# Shaping a helical minibinder against ribosomal protein uL22

The target was bacterial large ribosomal subunit protein uL22: MKATLSNYRQSPRKVRLITELVKGKSIADAFTALTFSDKRASAPIEKLLRSAVANAEQAGESLNELVVENIAVDKGRVAKTYMPRAFGRASTIRKRSSHVTVTLGKAKPKTARHTKAPSAGQKKA

The starting design was a 93-residue minibinder: SPAGERRRKMRALRRASLLFLGRLLEFLFFYDDFFDDKDDPEATREVDRMHRELVVLYADLHAKAVDLRHDDLLRVIAVWRAEMLFLYRDWKQ

Here is the predicted structure of the unmutated complex.
Amino acid sequence: MKATLSNYRQSPRKVRLITELVKGKSIADAFTALTFSDKRASAPIEKLLRSAVANAEQAGESLNELVVENIAVDKGRVAKTYMPRAFGRASTIRKRSSHVTVTLGKAKPKTARHTKAPSAGQKKA
Amino acid sequence: SPAGERRRKMRALRRASLLFLGRLLEFLFFYDDFFDDKDDPEATREVDRMHRELVVLYADLHAKAVDLRHDDLLRVIAVWRAEMLFLYRDWKQ
């Protein structure tokens, strides 16, 4: 199940800092993890996740089994302007945008616990 | 109580995360807007100031995440730290 946010007026680098909070998490854990960023910064990603969840509900998916399988951040439109800067300089300003795509998928089973029993934070399947 | 202490520590961890990420986003804003001014000593002075603050905030955030054994957040803040260091090194080149 997918949802996309196109041409969001934030640079891909800034957006990736936020999306790192939700990668590979269950739906519930993803919303909890977003509390580690302020609401203003996380709200667009939260809204995008809610859209993906709504799409999954329409398709009849069990939300308990879903994780954020992928969240991709791609470059969107870039606008260039030239303006005077502090310190008496003129410079190029790049107004960057991002495309953000969330893909929900089924949780992967834990597989390697018997030979190496790390804490409950083991993520590899 | 042990549960209350964990909730207090978790709130402190979230506050540390908010502070560090907020300053990192501000650093990215400055970087994006003033990169072409990197040969100006005053711009570099501001970058140095922001980097020093981020280092202090990271140390606090990391210590709190380790104390709670918050493995997911430890992975994320390692990525945030790598971005902080990349931007600073790129500015100083």
């Amino acid at each position: 199940m997918k949802a996309t946010l196109s041409n969001y007026r934030q640079s891909p680098r800034k957006v990736r800092l936020i999306t790192e909070l939700v990668k590979g998490k269950s739906i519930a854990d993803a919303f909890t993890a977003l509390t580690f960023s302020d609401k203003r910064a996380s709200a667009p990603i939260e809204k995008l996740l809610r859209s993906a969840v709504a799409n999954a509900e329409q398709a009849g998916e069990s939300l308990n089994e879903l994780v954020v399988e992928n969240i991709a951040v791609d470059k969107g439109r870039v606008a260039k302007t030239y303006m005077p800067r502090a310190f008496g300089r003129a410079s190029t300003i790049r107004k960057r945008s991002s495309h953000v795509t969330v893909t929900l998928g089924k949780a992967k089973p834990k597989t390697a616990r018997h030979t190496k029993a790390p804490s409950a934070g083991q993520k590899k399947a | 109580s042990p549960a209350g202490e964990r909730r207090r520590k978790m709130r402190a961890l979230r506050r540390a995360s908010l502070l560090f990420l907020g300053r990192l986003l501000e650093f990215l804003f400055f970087y994006d807007d003033f990169f072409d001014d990197k040969d100006d000593p005053e711009a570099t002075r501001e970058v140095d100031r922001m980097h020093r603050e981020l280092v202090v905030l990271y140390a606090d955030l990391h210590a709190k995440a380790v104390d709670l054994r918050h493995d997911d957040l430890l992975r994320v803040i390692a990525v945030w730290r790598a971005e902080m260091l990349f931007l600073y090194r790129d500015w100083k080149q």

Binder helices 1 and 3 lay against a helical face of the target, where nonpolar L17, L21 and F36 sat among charged R13, K14 and E20. The end of binder helix 1, the following loop and helix 2 reached a second target region, made of strands and a loop, around F87.

All effects on binding were predictions from computer-modelled structures, and neither the structures nor the effects were measured. Each round started from the best design so far.

## The helical face and its edges

Round 1 combined L13I in helix 1 with E83R in helix 3. Binder L13 had rested on target F36, while E83 had touched target L17 and formed a salt bridge with R13. Predicted affinity decreased sharply, and no reliable bound arrangement emerged. Placing arginine opposite arginine probably caused repulsion, although L13I may have contributed.

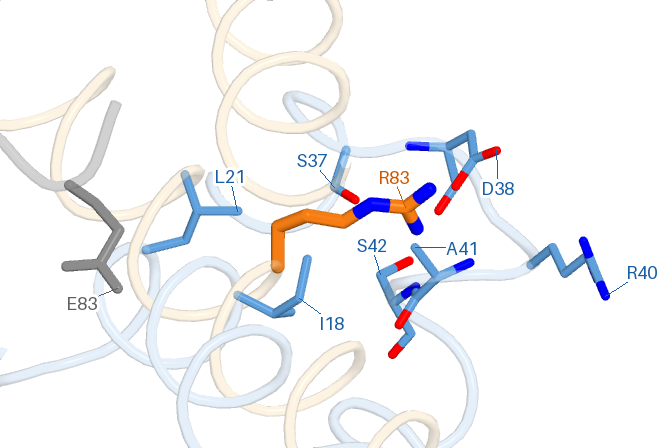
E83R overlaid on the earlier pose, with the old side chain gray, the new one orange, and target residues including I18, L21, S37 and D38 blue. In every panel, a dashed line is a polar contact in that particular model; the text counts only contacts that most of the models share.

In round 2, R75P replaced a helix 3 arginine that had paired with target E20 and hydrogen-bonded to its backbone, near the like-charged target K25. The variant was expected to be a much weaker binder and could not be placed with confidence. Proline cannot make those bonds and may also have distorted the helix.

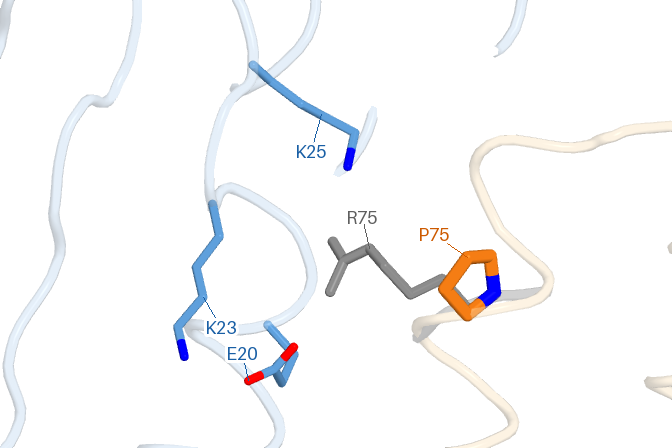
R75P overlaid on the earlier pose, beside target E20, K23 and K25.

Round 3 tested D32E at a helix 1 position that had only grazed target S11 and K14. The modelled interaction became far weaker, leaving the binder's placement uncertain. Such faint contacts did not explain the cost of one extra methylene group.

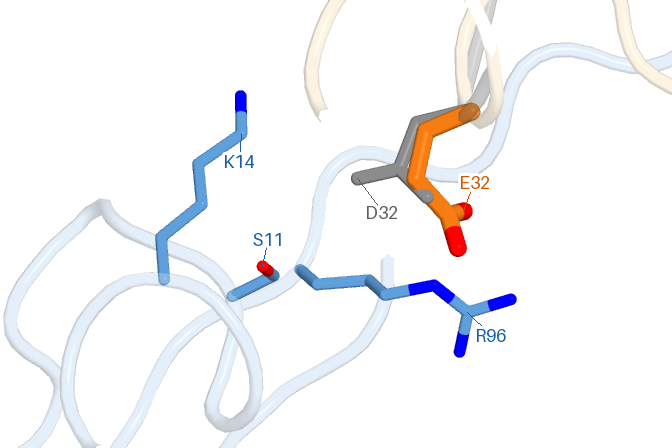
D32E overlaid on the earlier pose, near target S11, K14 and R96.

Round 4 introduced F86Y, adding a hydroxyl to a helix 3 ring that had leaned on target R13. This was predicted to be very harmful, and no dependable pose remained. The hydroxyl may have fitted poorly while the ring lay so close to the target.

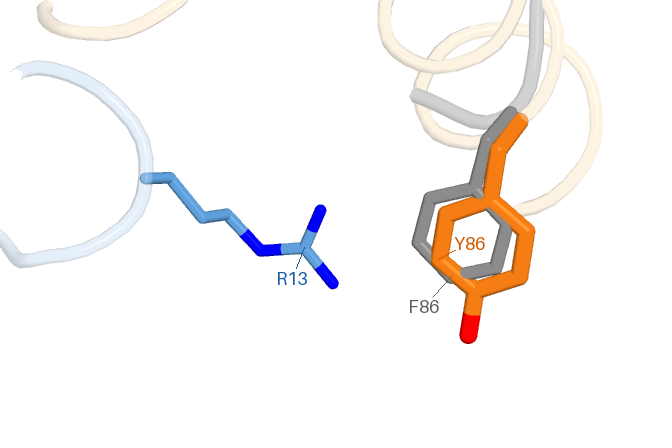
F86Y overlaid on the earlier pose, next to target R13.

In round 5, L18R changed a helix 1 leucine that had lain against target S37 and D38. Predicted affinity increased greatly, and the mutation was carried forward. The arginine kept those neighbours, reached target F36 and hydrogen-bonded to the backbone of T35, while binder H70 also met F36. A long hydrogen-bond donor probably suited this polar edge, where a target helix ended near an acidic residue.

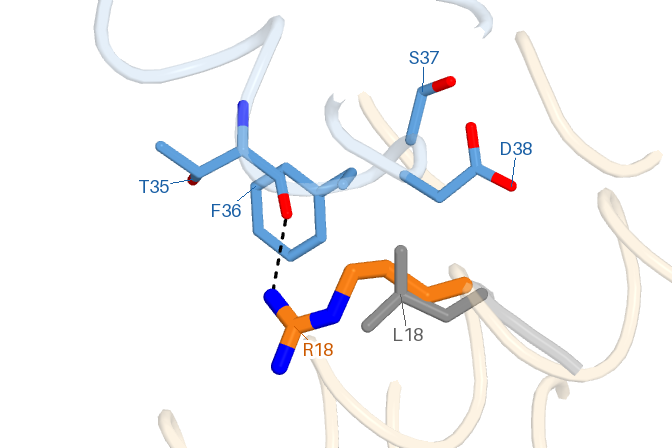
L18R with target T35, F36, S37 and D38.

## Around target L17 and E20

Round 6 paired L21W with V76H. Binder L21, in helix 1, had nestled against target L17, I18 and S37, and V76, in helix 3, against target E20 and L21. The pair was predicted to be severely harmful and gave no trustworthy complex. Tryptophan may have crowded the interface, or histidine may have been too polar for its site.

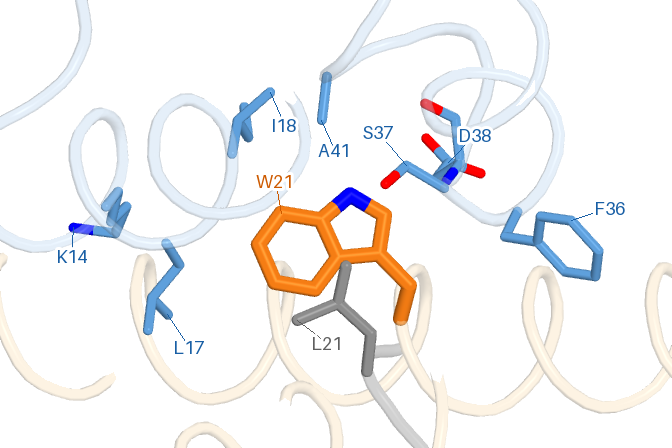
L21W among target K14, L17, I18, F36, S37, D38 and A41.

Round 7 made V79N in helix 3, where valine had pressed against target E20. The modelled interaction weakened. Asparagine only brushed E20, binder R75 lost its bonds to that glutamate, and R18 left target F36, although binder L28 gained contact with target L17. Packing at position 79 probably helped hold E20 within reach of R75.

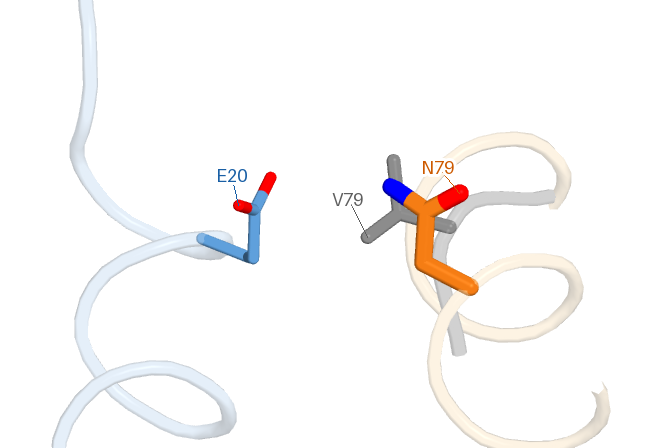
V79N beside target E20.

## The end of helix 1 and the target strands

Round 8 brought together L28V in helix 1 and D37L in the following loop. Binder L28 had touched target R13 and K14, whereas D37 by then had no lasting partner. The result was expected to be a stronger binder, and both mutations were kept.

V28 retained its neighbours, and L37 met target R89. Binder F29 gained contact with target K14, and E42 and A43 with target F87, while binder R18 and L21 parted from target F36 and L17, respectively. The smaller valine, the less polar loop or both may have let the binder settle toward F87.

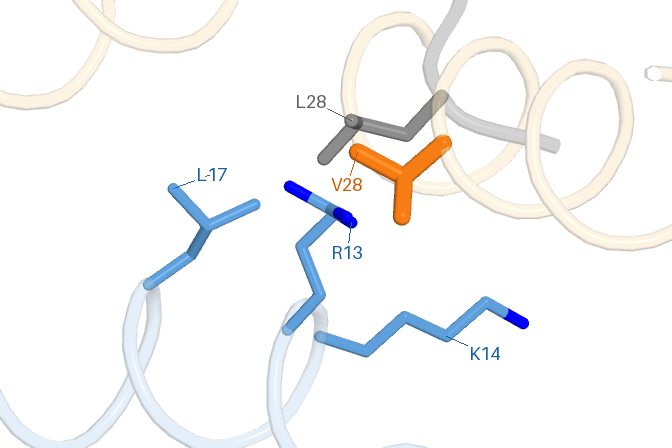
L28V with target R13, K14 and L17.

Round 9 combined D32E and D33N. Binder D32 now had a hydrogen bond to target S11 and a salt bridge with R13, and D33 had paired with target R96. Predicted affinity increased, making this the best design so far.

The salt bridges disappeared, but E32 still bonded to S11, lay against R96 and hydrogen-bonded to it through its own backbone. N33 bonded to the backbone of target R94 and joined binder F29 and F34 on target I93. A closer fit to the strand probably outweighed the lost charge pairs. Since D32E alone had fared badly in round 3, its effect apparently depended on N33 or the intervening mutations.

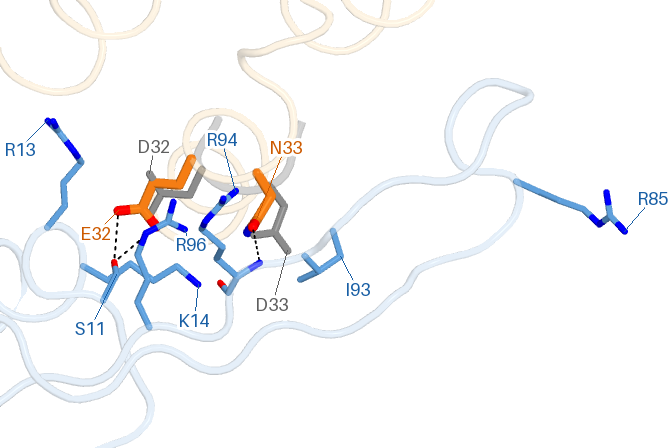
D32E and D33N with target residues including S11, R13, I93, R94 and R96.

## Contacts with target F36, R13 and F87

Round 10 placed two tyrosines in helix 1 through R14Y and R18Y. Both arginines had hydrogen-bonded to target T35, with R14 also covering target F36 and R18 lying along S37 and D38. The variant was expected to be a weaker binder. Y14 still touched T35 and F36, but Y18 reached only D38, neither bonded to T35, and binder F29 slipped off target I93. Aromatic packing apparently could not replace the hydrogen bonds.

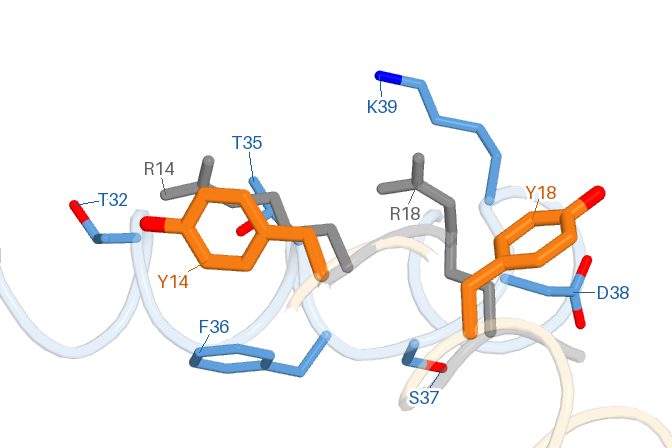
R14Y and R18Y with target residues including T35, F36, S37 and D38.

Round 11 tried V28E and F34I. Binder V28 had contacted target R13 and K14, and F34 had spanned target A86, F87 and I93. The modelled interaction became much weaker. E28 touched R13, K14 and L17 without forming a salt bridge, and I34 found no stable partner. Binder F30 and E42 also left F87, and E32 stopped packing against target R96. Losing the ring plausibly loosened this region, though partly burying a charge could also have been costly.

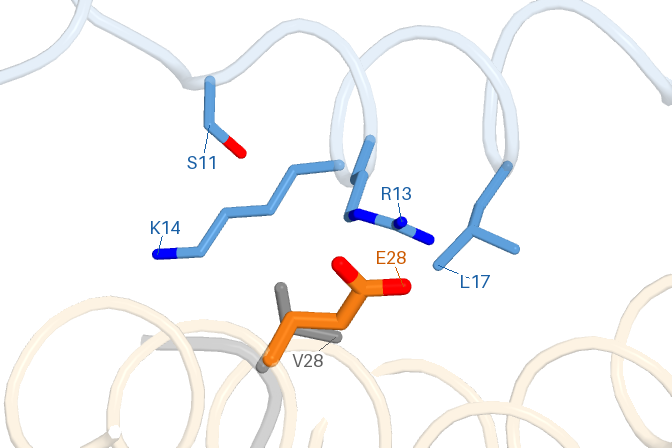
V28E with target S11, R13, K14 and L17.

In round 12, E83V and L87M altered helix 3. Both original residues had touched target R13, with E83 forming a salt bridge to it and also reaching target L17. Predicted affinity fell steeply, and the bound geometry was unresolved. As in round 1, removal of the acid was a likely cause, but it was not isolated.

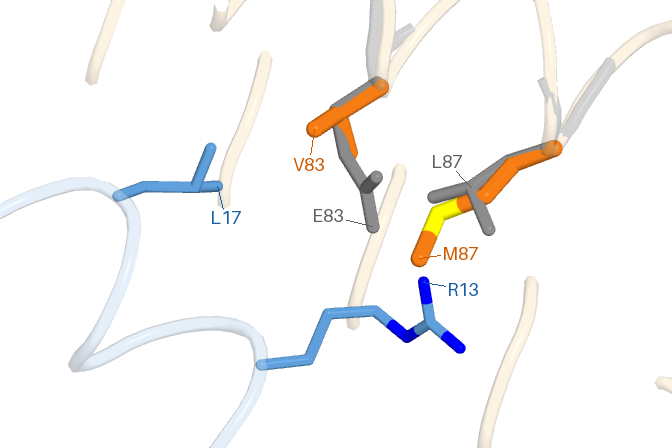
E83V and L87M overlaid on the earlier pose, with target R13 and L17.

Round 13 reversed two charges in helix 2 with E42K and E46K. Binder E42 had rested on target F87, which E46 scarcely reached. The pair was predicted to be harmless but was not adopted. The lysines reproduced those contacts, and binder F34 additionally met target M83. Charge seemed to matter little beside the uncharged F87 ring.

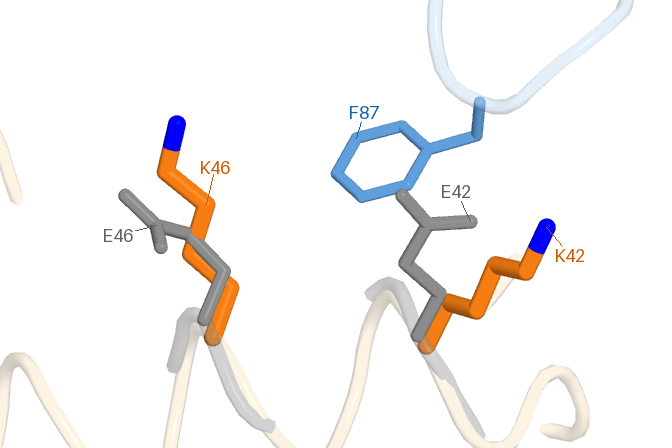
E42K and E46K near target F87.

Round 14 enlarged two helix 1 residues with L25F and E32Y. Binder L25 had lain against target K14, while E32 had linked target S11 and R96. A far weaker binder was expected, with no credible placement on the target. Either ring might have been too bulky, and tyrosine might have disrupted the glutamate's hydrogen bonding.

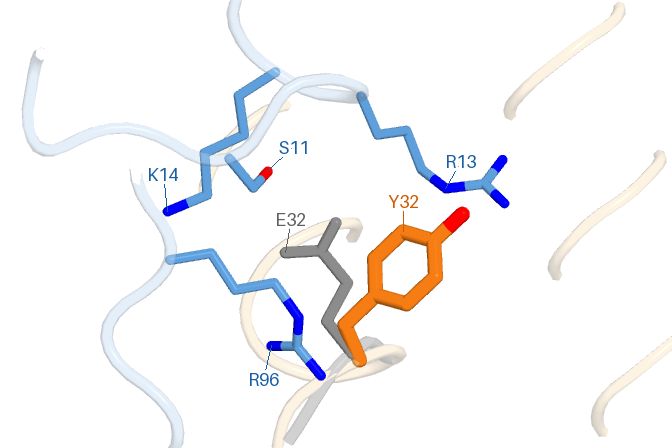
E32Y overlaid on the earlier pose, with target S11, R13, K14 and R96.

Round 15 tested F30E in helix 1 and E42F in helix 2, where both original residues had touched target F87. Predicted affinity stayed about level, and neither mutation was retained. Neither replacement held a steady contact, and binder F34 and A43 lost touch with target A86 and F87, respectively. These contacts around the target loop apparently contributed little.

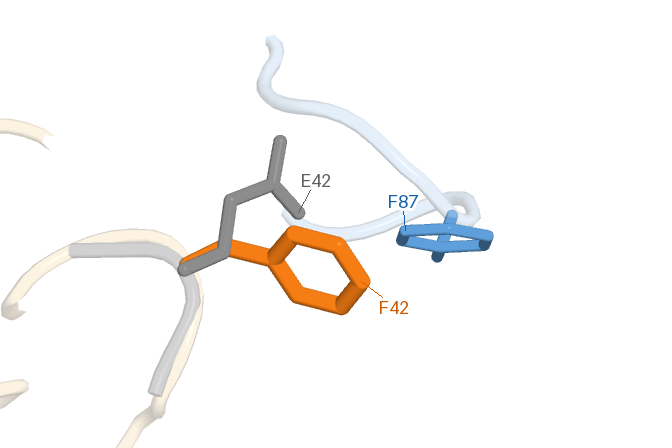
E42F with target F87.

Round 16 joined R14Y with E83G. Binder R14 had engaged target T35 and F36, and E83 had engaged target R13 and L17. The mutations were predicted to be highly harmful, and no convincing complex resulted. Glycine would remove the salt bridge to R13 and might destabilize helix 3, although the tyrosine could have shared the blame.

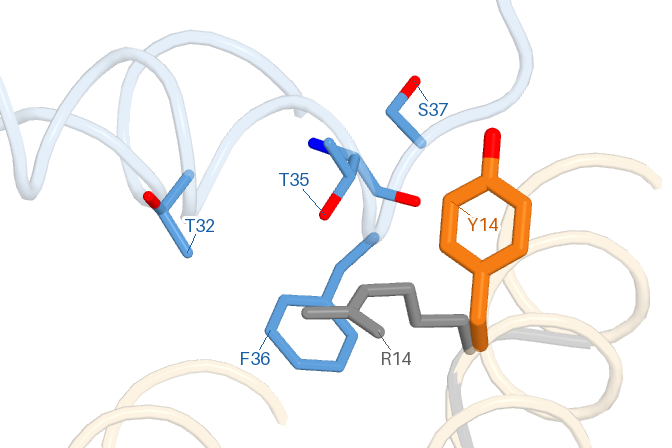
R14Y overlaid on the earlier pose, with target T32, T35, F36 and S37.

## Beside target K14 and E20

Round 17 combined F29E and V76W. Binder F29 had bridged target K14 and I93, while V76 had sat on target E20 and L21. The modelled interaction was essentially unchanged, so the best design so far stood.

E29 formed a salt bridge with K14, and W76 extended its reach to target A33 and F36. Binder D72 paired with target K25, and binder L21 met target I18. However, hydrogen bonds from binder R14, E32 and N33 to target T35, R96 and R94 disappeared, so gains and losses probably cancelled. The room for tryptophan suggested that bulk at position 76 alone did not explain round 6.

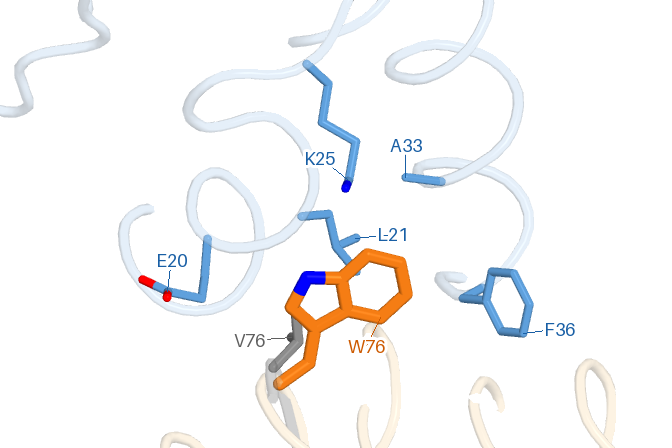
V76W with target E20, L21, K25, A33 and F36.

Round 18 made V79K and F86Y in helix 3. Binder V79 had contacted target E20, and F86 by now only skimmed target R13. Together they were predicted to be harmless, though they were not kept. Unlike asparagine in round 7, lysine preserved the packing against E20, and it added a salt bridge. Y86 hardly met R13, so the contrast with round 4 may have reflected a looser setting for the ring or compensation by K79.

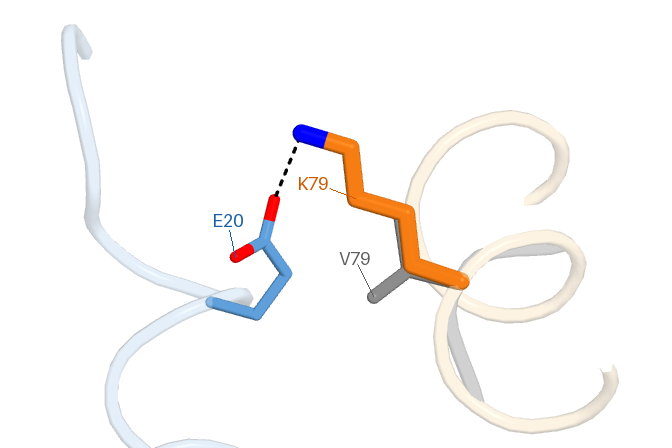
V79K beside target E20.

In round 19, F29D and F30V removed adjacent rings from helix 1. Binder F29 had touched target K14 and I93, and F30 had touched target F87. Predicted affinity barely moved, and the variant was set aside. Salt bridges formed from binder D29, E32 and D72 to target K14, R13 and K25, respectively. Meanwhile, V30 lacked a stable contact and N33 lost its bond to target R94. New charge pairs seemed merely to offset lost packing and hydrogen bonding.

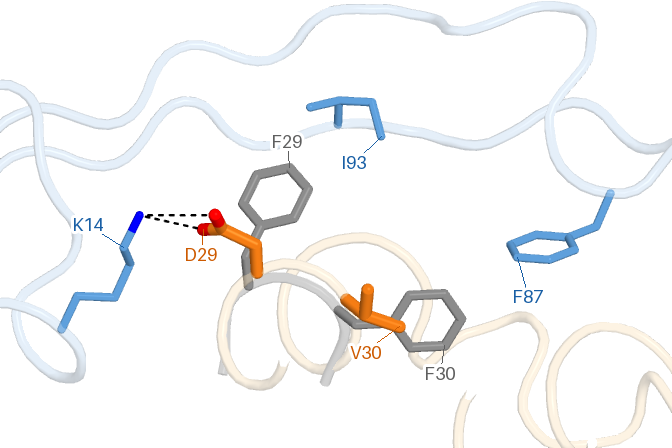
F29D and F30V with target K14, F87 and I93.

## The whole interface

The best design overall came from round 9 and carried L18R, L28V, D32E, D33N and D37L. It was expected to be a far stronger binder than the start. Its interface was modelled with confidence, with binder L37 now resting on target F87.

Its sequence was: SPAGERRRKMRALRRASRLFLGRLLEFVFFYENFFDLKDDPEATREVDRMHRELVVLYADLHAKAVDLRHDDLLRVIAVWRAEMLFLYRDWKQ

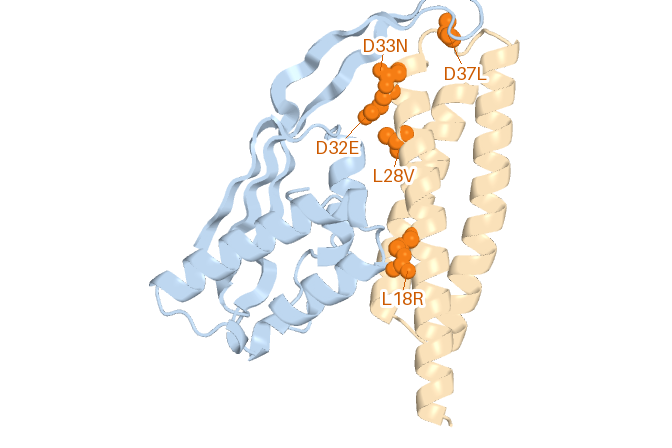
The final complex, with the target pale blue, the binder pale orange and side chains that differ from the start as orange spheres.

On the helical face, the predictions favored nonpolar packing bordered by well-placed polar groups. Binder L21, L24, L25, V28, V76 and W80 supplied the central packing, while L13, S17, H70 and L73 surrounded target F36, though several of these were never varied. The clearest gain came from arginine at binder position 18, which joined R14 in hydrogen-bonding to target T35. The predictions also favored an acid at position 83 opposite target R13, arginine at 75 opposite target E20, and a side chain at 79 able to pack against that glutamate.

Along the target strands, they favored binder E32 and N33 together for hydrogen bonding, in a design with aromatic F34 against target I93 and nonpolar L37 in the loop. Binder positions 29, 30, 42 and 46 were more permissive, and variants with extra salt bridges there or nearby brought no net predicted gain.

The changes to avoid, by these predictions, were proline at binder position 75, asparagine at 79, and combinations that removed E83, replaced the arginines at 14 and 18, charged position 28 while removing F34, or put large rings at 21, 25 or 32. Even conservative mutations such as D32E and F86Y had to be judged within the design that carried them.